Researcher: A proline, flanked by a phenylalanine and a tyrosine, marks a hydrophobic loop on our target, a bacterial four helix bundle protein.

The target sequence is: MERKNINRGFKKLRVWQDSVSLYVMASDIFVIFPYVLRKTASQAIDSAHSVSRNIAEGYCRRSIKEYLNLLNIALGSCGEFYSCYESFKQAGQINSEQYEKLDQLHYKVENGLISLIKSLQKKLRNGEWEETFELE

The starting design, an 84-residue minibinder, is: SSETEAEKLARLEARMREGKAQMLPLVRKYPAQQTVASTEQDFKQFQDHVAGRAGLDSPAARELKARMNREFVAEAEKIFAEPQ

The predicted pose of the binder on its target:
């Protein structure tokens, strides 16, 4: 059976692809945290992962209002992640090179997410959203 | 083209040396909350992570991990022997 369907369309979203890359980067950087920082590292990695999870969940919802709701939750997770790695930098737990890599990709994800939200809000105001739930 | 096994091993070694250089300052920063044993376990977890990402589970990769682990533990033991 073909393993493609309309619900997997979120994989083509650049913001989803970048958010997965952000999760991978967070995992690769914070894996070096010692046991004493493991809970904090896990929470930070989870917040990065939450961005991609909420984008995918929102995409799979039937209505534009539900999609926007999950994207707003994703944006909140994006802010949580920023607070995490900013705090790690100030605490001396990551260096400037690690911080800059995280911040460049996070900025791209955050702006991509904001752009998507604004685009969908415009479609909602203009009545340009076609709700389709039939699996083809 | 595809990366050879030798190239993957060299990249894995470089990543482990980078990780060691990043982990040892954190070991030094939080010595009261760690032991040599817990620090070794942290490094093993890191090694398994980066080897898994590389898709390497050959005898050469296992020998590399073992050698790097011994080097890391020796450095960590020196840190824990320092007066604080």
């Amino acid at each position: 059976m073909e393993r493609k369907n309309i619900n997997r369309g979120f994989k083509k979203l650049r913001v989803w692809q970048d958010s997965v890359s952000l999760y991978v980067m967070a995992s690769d950087i914070f894996v070096i945290f010692p046991y004493v920082l493991r809970k904090t590292a896990s929470q930070a990695i989870d917040s990065a992962h939450s961005v991609s999870r909420n984008i995918a969940e929102g995409y799979c919802r039937r209505s534009i209002k539900e999609y926007l709701n999950l994207l707003n939750i994703a944006l909140g997770s994006c802010g949580e992640f920023y607070s995490c790695y900013e705090s790690f930098k100030q605490a001396g737990q990551i260096n400037s090179e690690q911080y800059e890599k995280l911040d460049q990709l996070h900025y791209k994800v955050e702006n991509g997410l904001i752009s998507l939200i604004k685009s969908l809000q415009k479609k909602l105001r203009n009545g340009e959203w076609e709700e389709t739930f039939e699996l083809e | 083209s595809s990366e050879t096994e030798a190239e993957k091993l060299a990249r894995l070694e470089a990543r482990m040396r980078e990780g060691k250089a990043q982990m040892l300052p954190l070991v030094r920063k939080y010595p009261a909350q760690q032991t040599v044993a817990s620090t070794e376990q942290d490094f093993k977890q890191f090694q398994d992570h980066v080897a898994g990402r590389a898709g390497l589970d050959s005898p050469a990769a296992r020998e590399l991990k073992a050698r790097m682990n011994r080097e890391f533990v020796a450095e960590a033991e020196k840190i824990f022997a320092e007066p604080q």

Modeller: The structures here are computed rather than measured, so every effect on binding is a prediction too.

Researcher: The first trial is p.Val50Ala, in the binder's second helix, where valine has no lasting contact with the target. What happens?

Modeller: It is predicted to improve binding and becomes the current lead. Ala50 makes no lasting contact either, but binder Arg53 now rests against target Asp28, already its salt-bridge partner. A smaller side chain one turn away may let the arginine settle closer.

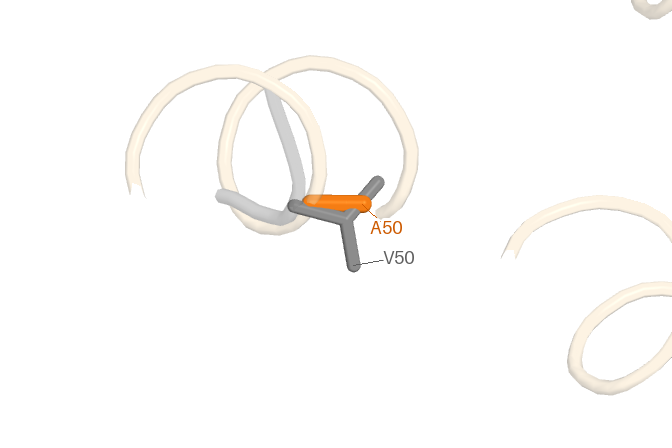
The p.Val50Ala site is shown with the old side chain gray and the new one orange; target residues, blue in close-ups, are too distant to appear. Each close-up shows one of several predicted models, with close polar atoms joined by dashes; the text follows the consensus of the predictions, so the two can differ.

Researcher: What about p.Gln22Thr + p.Gln33Phe + p.Arg53His? Binder Gln22, in the first helix, lies against target Ile32, Gln33 in the binder's loop meets target Val36, and binder Arg53 pairs with target Asp28.

Modeller: Together they are predicted to impair binding severely, and the lead stays. No reliable bound arrangement emerges. Histidine is shorter than arginine and mostly neutral, so a lost salt bridge is plausible, but the three effects cannot be separated.

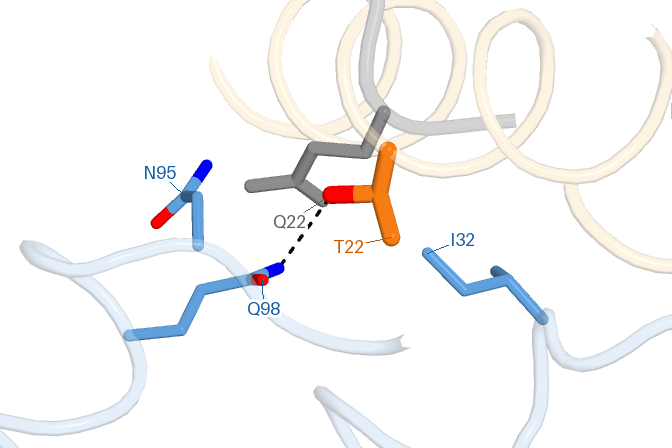
The p.Gln22Thr mutation is shown with target Ile32, Asn95 and Gln98.

Researcher: In the binder's first helix, Leu26 touches target Phe33, Pro34 and Gln93. How does p.Leu26Phe fare?

Modeller: Predicted binding is essentially unchanged, so leucine stays. Phenylalanine keeps those partners and also reaches target Ile32 and Leu37. The patch seems to have room for a ring without rewarding the extra contact.

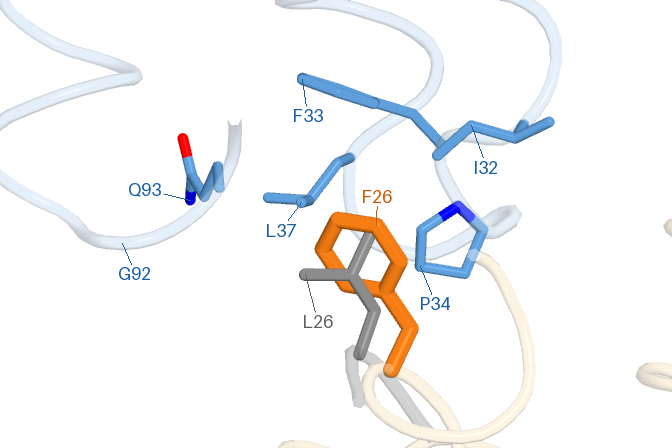
The p.Leu26Phe mutation appears among target Ile32, Phe33, Pro34, Leu37 and Gln93.

Researcher: Take p.Met23Tyr + p.Phe46Trp + p.His49Val. Binder Met23 and Phe46 meet target Ile32 from the first and second helices. Binder His49 touches target Ser27 and Val31 and hydrogen-bonds to target Asp28.

Modeller: This set is predicted to impair binding greatly and is dropped. The complex is too uncertain for reading contacts. Two larger aromatics might crowd target Ile32, and a valine side chain cannot hydrogen-bond, though neither explanation is tested alone.

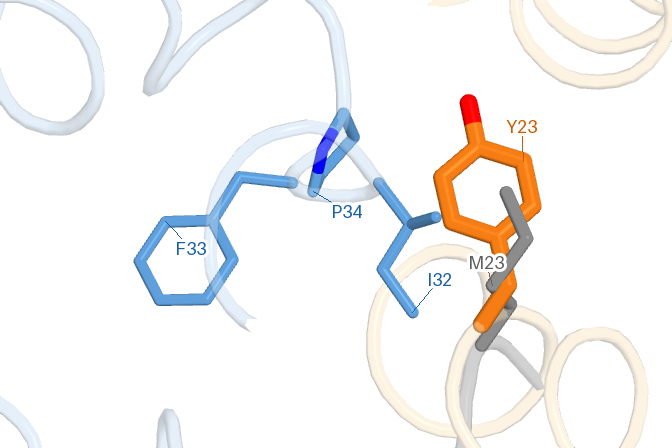
The p.Met23Tyr mutation is drawn beside target Ile32, Phe33 and Pro34.

Researcher: And p.Leu26Phe + p.Gln34Asp + p.Asp42Glu? Binder Leu26 sits on target Phe33, Pro34 and Gln93, and Gln34 in the binder's loop grazes that proline. Asp42, in the binder's second helix, touches it too, hydrogen-bonds to the backbone of target Tyr35 and forms a salt bridge with target Arg38.

Modeller: The combination is predicted to impair binding sharply, so it is set aside. The binder has no dependable placement. Since p.Leu26Phe alone is neutral, suspicion falls on the other mutations or their interplay. Glutamate keeps the charge of binder Asp42, but its extra length may spoil the backbone hydrogen bond.

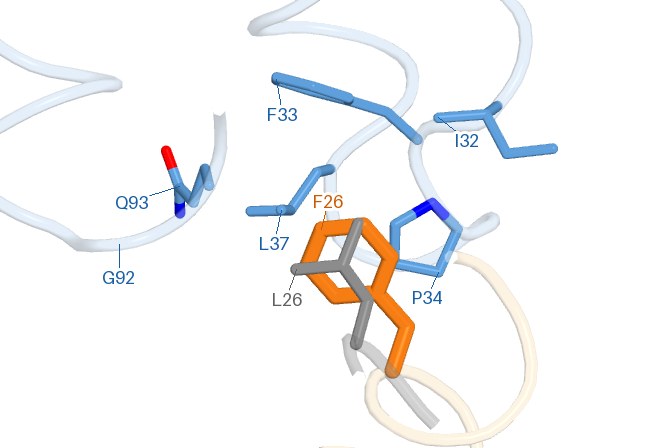
Target Ile32, Phe33, Pro34, Leu37 and Gln93 are shown around p.Leu26Phe.

Researcher: Next is p.Arg15Glu + p.Gln45Asn + p.Arg53Lys. Arg15, in the binder's first helix, hydrogen-bonds to the backbone of target Asp28. In its second helix, Gln45 hydrogen-bonds to target Arg38 and Arg53 pairs with target Asp28.

Modeller: These are predicted to impair binding heavily, and none is kept. Binder Lys53 preserves the salt bridge, but Asn45 only brushes target Arg38, and binder His49 loses target Ser27. Binder Glu15 puts a negative charge near target Asp28, so repulsion is a likely contributor, although it is not isolated.

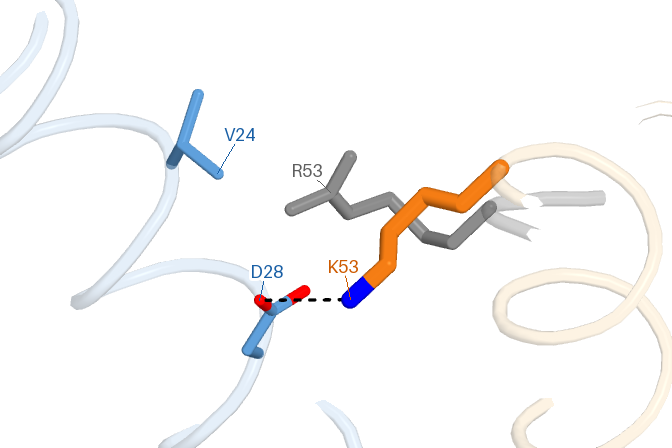
The p.Arg53Lys mutation is shown with target Val24 and Asp28.

Researcher: Pro31, in the binder's loop, has no persistent target contact. What does p.Pro31Ala do?

Modeller: It is predicted to improve binding greatly and joins p.Val50Ala in the current lead. Alanine has no persistent contact either, so contacts at this position do not explain the gain. Proline restricts the backbone, and removing it may help neighbouring residues fit the target.

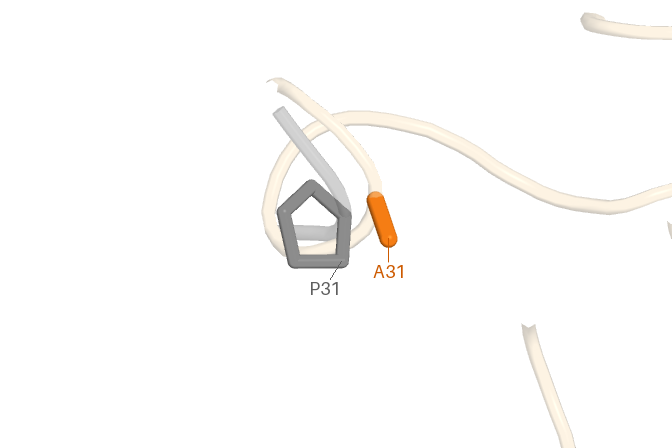
The p.Pro31Ala site is shown, with no target residue near enough to draw.

Researcher: Lys29, late in the binder's first helix, hydrogen-bonds to the backbone of target Ala91. What follows from p.Lys29Arg?

Modeller: Binding is predicted to stay about level, and the lead keeps lysine. Arginine bonds to the backbones of both target Ala91 and Gly92. The added bond may do little more than replace one with water.

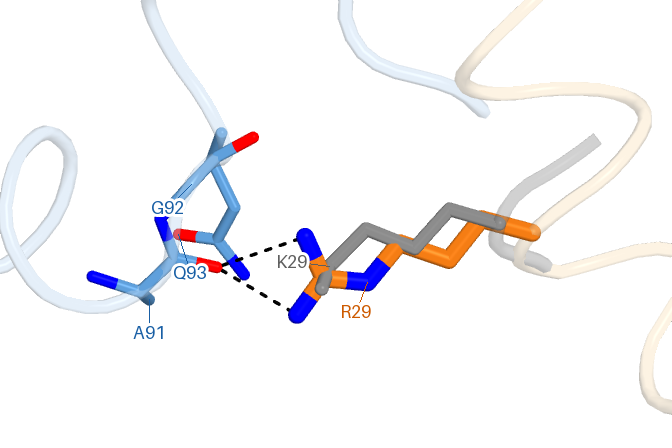
The p.Lys29Arg mutation appears with target Ala91, Gly92 and Gln93.

Researcher: Its neighbour, binder Tyr30, lies against target Val36 and Leu37 and hydrogen-bonds to target Gln93. How about p.Tyr30His?

Modeller: That mutation is predicted to impair binding strongly, so tyrosine remains. Histidine still touches both hydrophobic residues but loses the bond to target Gln93. Its shorter side chain probably cannot put a polar atom where the tyrosine hydroxyl reaches.

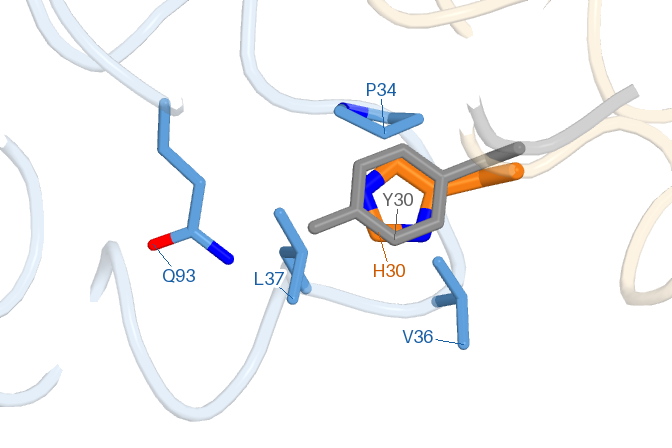
The p.Tyr30His mutation is drawn with target Pro34, Val36, Leu37 and Gln93.

Researcher: Consider p.Arg15Gly + p.Met23Leu + p.Tyr30Phe, all in the first helix. The arginine bonds to the backbone of target Asp28, the methionine touches target Ile32, and the tyrosine meets target Val36, Leu37 and Gln93.

Modeller: The lead holds, as the trio is predicted to impair binding severely. Binder Leu23 touches target Ile32 and Pro34, and binder Gln22 gains contact with that isoleucine and a hydrogen bond to target Gln98. However, glycine loses the backbone bond, and phenylalanine keeps the packing without bonding to target Gln93. Those losses may outweigh the gains, and glycine may also loosen the helix.

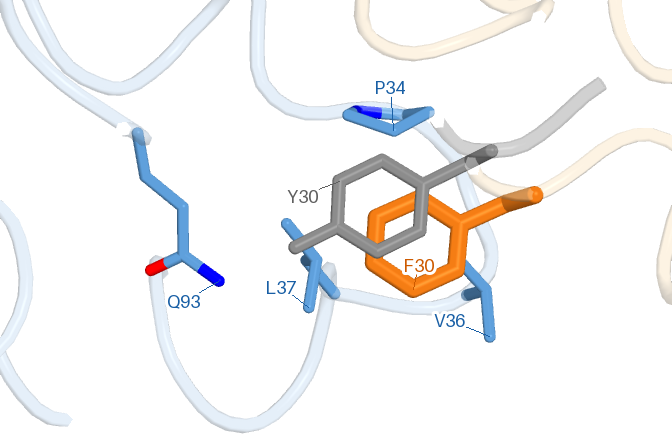
Target Pro34, Val36, Leu37 and Gln93 are shown beside p.Tyr30Phe.

Researcher: In the current lead, binder Gln45 only skims target Val31. What is expected of p.Gln45Glu?

Modeller: No appreciable change in binding is predicted, and it is not adopted. Glutamate finds no stable partner, even with positively charged target Arg38 in the vicinity. It may simply stay turned toward water.

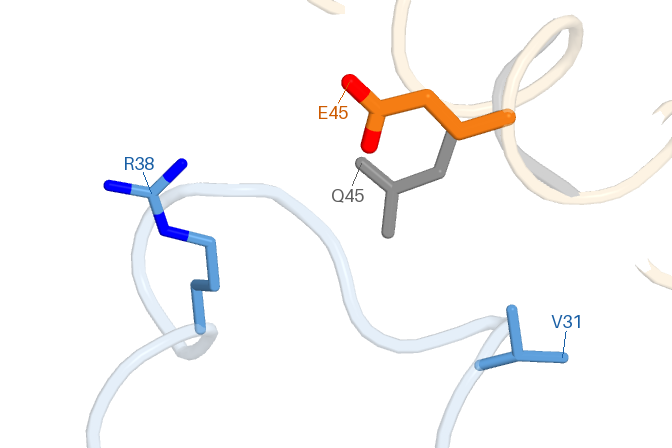
The p.Gln45Glu mutation is shown with target Val31 and Arg38.

Researcher: What about p.Tyr30Asp, replacing the ring that rests on target Val36 and Leu37 and bonds to target Gln93?

Modeller: It is predicted to impair binding drastically and is discarded. No trustworthy bound structure results. Aspartate is short and charged, so it probably supplies neither the hydrophobic cover nor the reach of tyrosine.

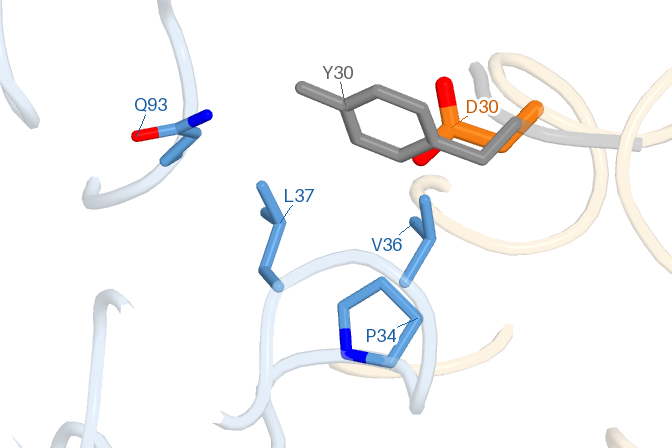
The p.Tyr30Asp mutation appears with target Pro34, Val36, Leu37 and Gln93.

Researcher: Then comes p.Ser38Gln + p.Lys44Leu + p.Gln45His, in the binder's second helix. The serine and lysine make no sustained target contact, and the glutamine skims target Val31.

Modeller: This combination is predicted to improve binding, and all three enter the current lead. Binder Gln38 and Leu44 still lack sustained contacts, while His45 lightly touches target Val31 and Arg38. Such faint contacts do not explain the gain, and no single mutation can take the credit.

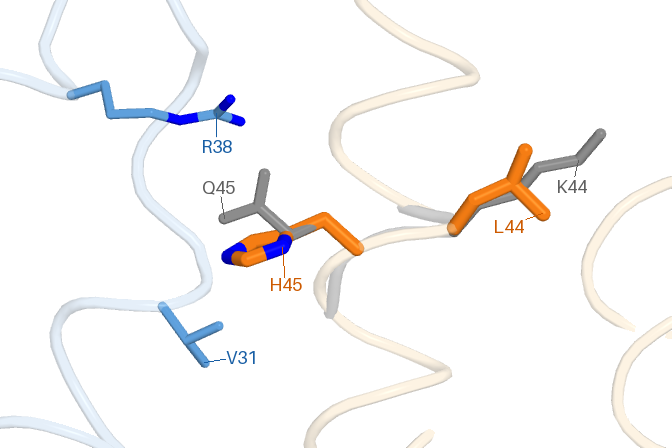
The p.Gln45His and p.Lys44Leu mutations are drawn with target Val31 and Arg38.

Researcher: Binder Tyr30 still touches target Val36 and Leu37 and bonds to target Gln93. How does p.Tyr30Trp compare?

Modeller: Tryptophan is predicted to impair binding greatly, so the lead is unchanged. It adds target Pro34 to the packing but loses the bond to target Gln93, which also loses contact with binder Leu26. No replacement tried here shows that hydrogen bond, suggesting that the position needs both the ring and a well-placed hydroxyl.

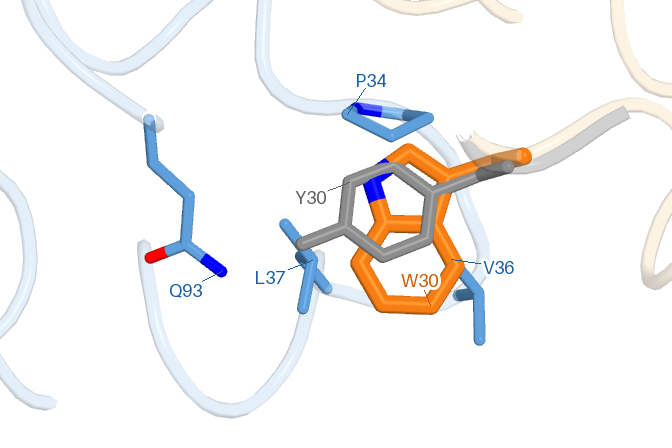
The p.Tyr30Trp mutation is shown among target Pro34, Val36, Leu37 and Gln93.

Researcher: Ala32, in the binder's loop, has no regular target partner. What does p.Ala32Lys bring?

Modeller: Predicted binding hardly moves, and alanine stays. Lysine finds no partner either, so its charge probably remains in solvent.

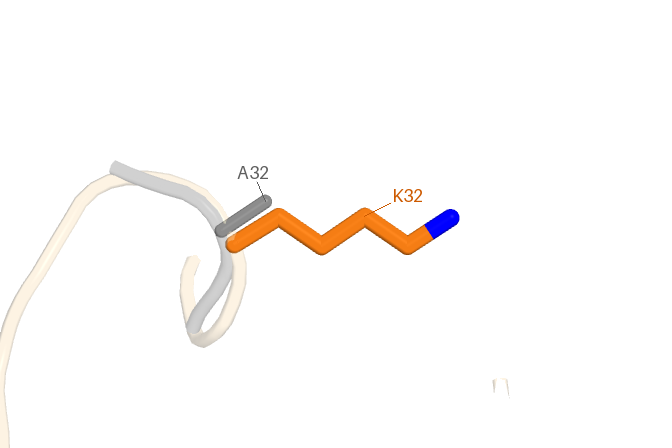
The p.Ala32Lys site is shown, with no target residue close enough to appear.

Researcher: And p.Gly19Ile + p.Gln22His + p.His49Tyr? In the binder's first helix, Gly19 grazes target Ile32, and Gln22 grazes target Ile32 and Gln98. Binder His49 meets target Ser27 and Val31 and bonds to target Asp28.

Modeller: They are predicted to impair binding severely and are left out. The binder cannot be placed with confidence. Added bulk at binder positions 19 and 49 could obstruct a close fit, but the cause is unresolved.

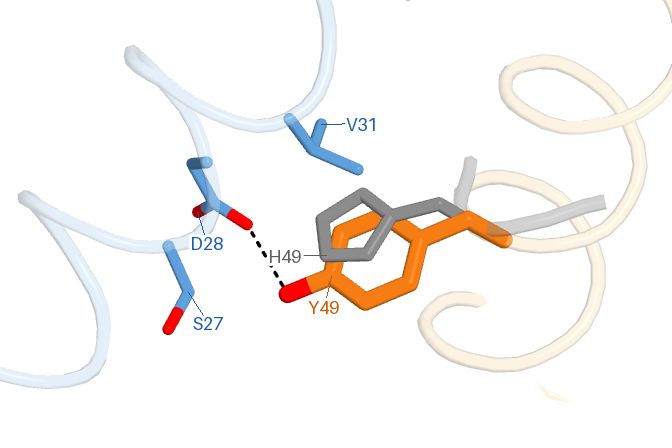
The p.His49Tyr mutation is drawn with target Ser27, Asp28 and Val31.

Researcher: Phe46, in the binder's second helix, rests on target Val31 and Ile32. What happens with p.Phe46Tyr?

Modeller: It is predicted to impair binding, so phenylalanine stays. Tyrosine keeps both contacts and binder Leu26 gains target Ile32, but binder Arg15 loses its bond to the backbone of target Asp28. A hydroxyl may suit this hydrophobic patch poorly and shift the binder.

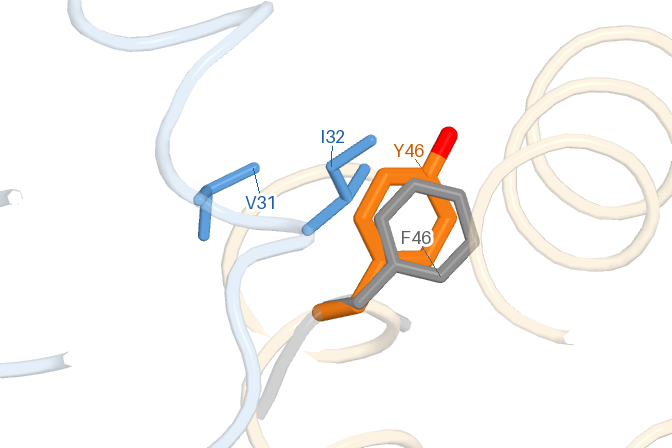
The p.Phe46Tyr mutation appears beside target Val31 and Ile32.

Researcher: Which design comes out best overall?

Modeller: The one carrying p.Pro31Ala + p.Ser38Gln + p.Lys44Leu + p.Gln45His + p.Val50Ala. Together these are predicted to improve binding greatly over the start, with a confidently modelled interface.

Its sequence is: SSETEAEKLARLEARMREGKAQMLPLVRKYAAQQTVAQTEQDFLHFQDHAAGRAGLDSPAARELKARMNREFVAEAEKIFAEPQ

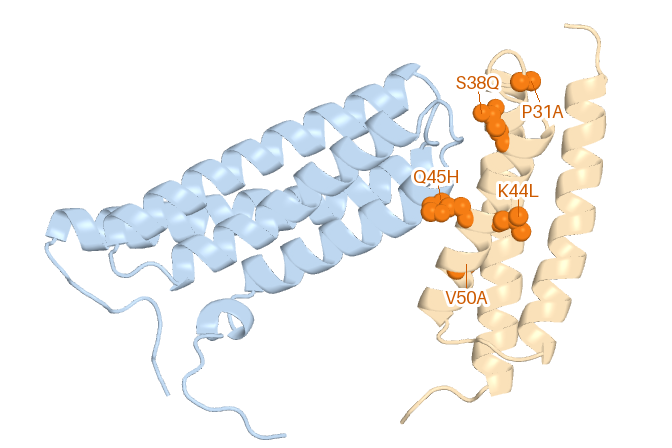
The whole final complex is shown with the target pale blue, the binder pale orange and side chains that differ from the start as orange spheres.

Researcher: So what does this target want from a binder?

Modeller: The predictions favor hydrophobic cover over the target stretch from Val31 to Leu37, supplied by binder Met23, Leu26, Tyr30 and Phe46. The clearest preference is tyrosine at binder position 30, which also bonds to target Gln93. Binder position 46 prefers phenylalanine to tyrosine, while 26 accepts leucine or phenylalanine.

Polar contacts surround that patch. Binder Arg15, His49 and Arg53 engage target Asp28, and binder Asp42 holds target Arg38 and the Tyr35 backbone, though these four are changed only in combinations. Binder Lys29 and Gln34 add hydrogen bonds to the target backbone.

The predictions argue against replacing binder Tyr30 and, less certainly, against an acid near target Asp28 or extra bulk around target Ile32. They favor preserving these contacts and adjusting positions with little or no target contact, as with alanine at binder positions 31 and 50.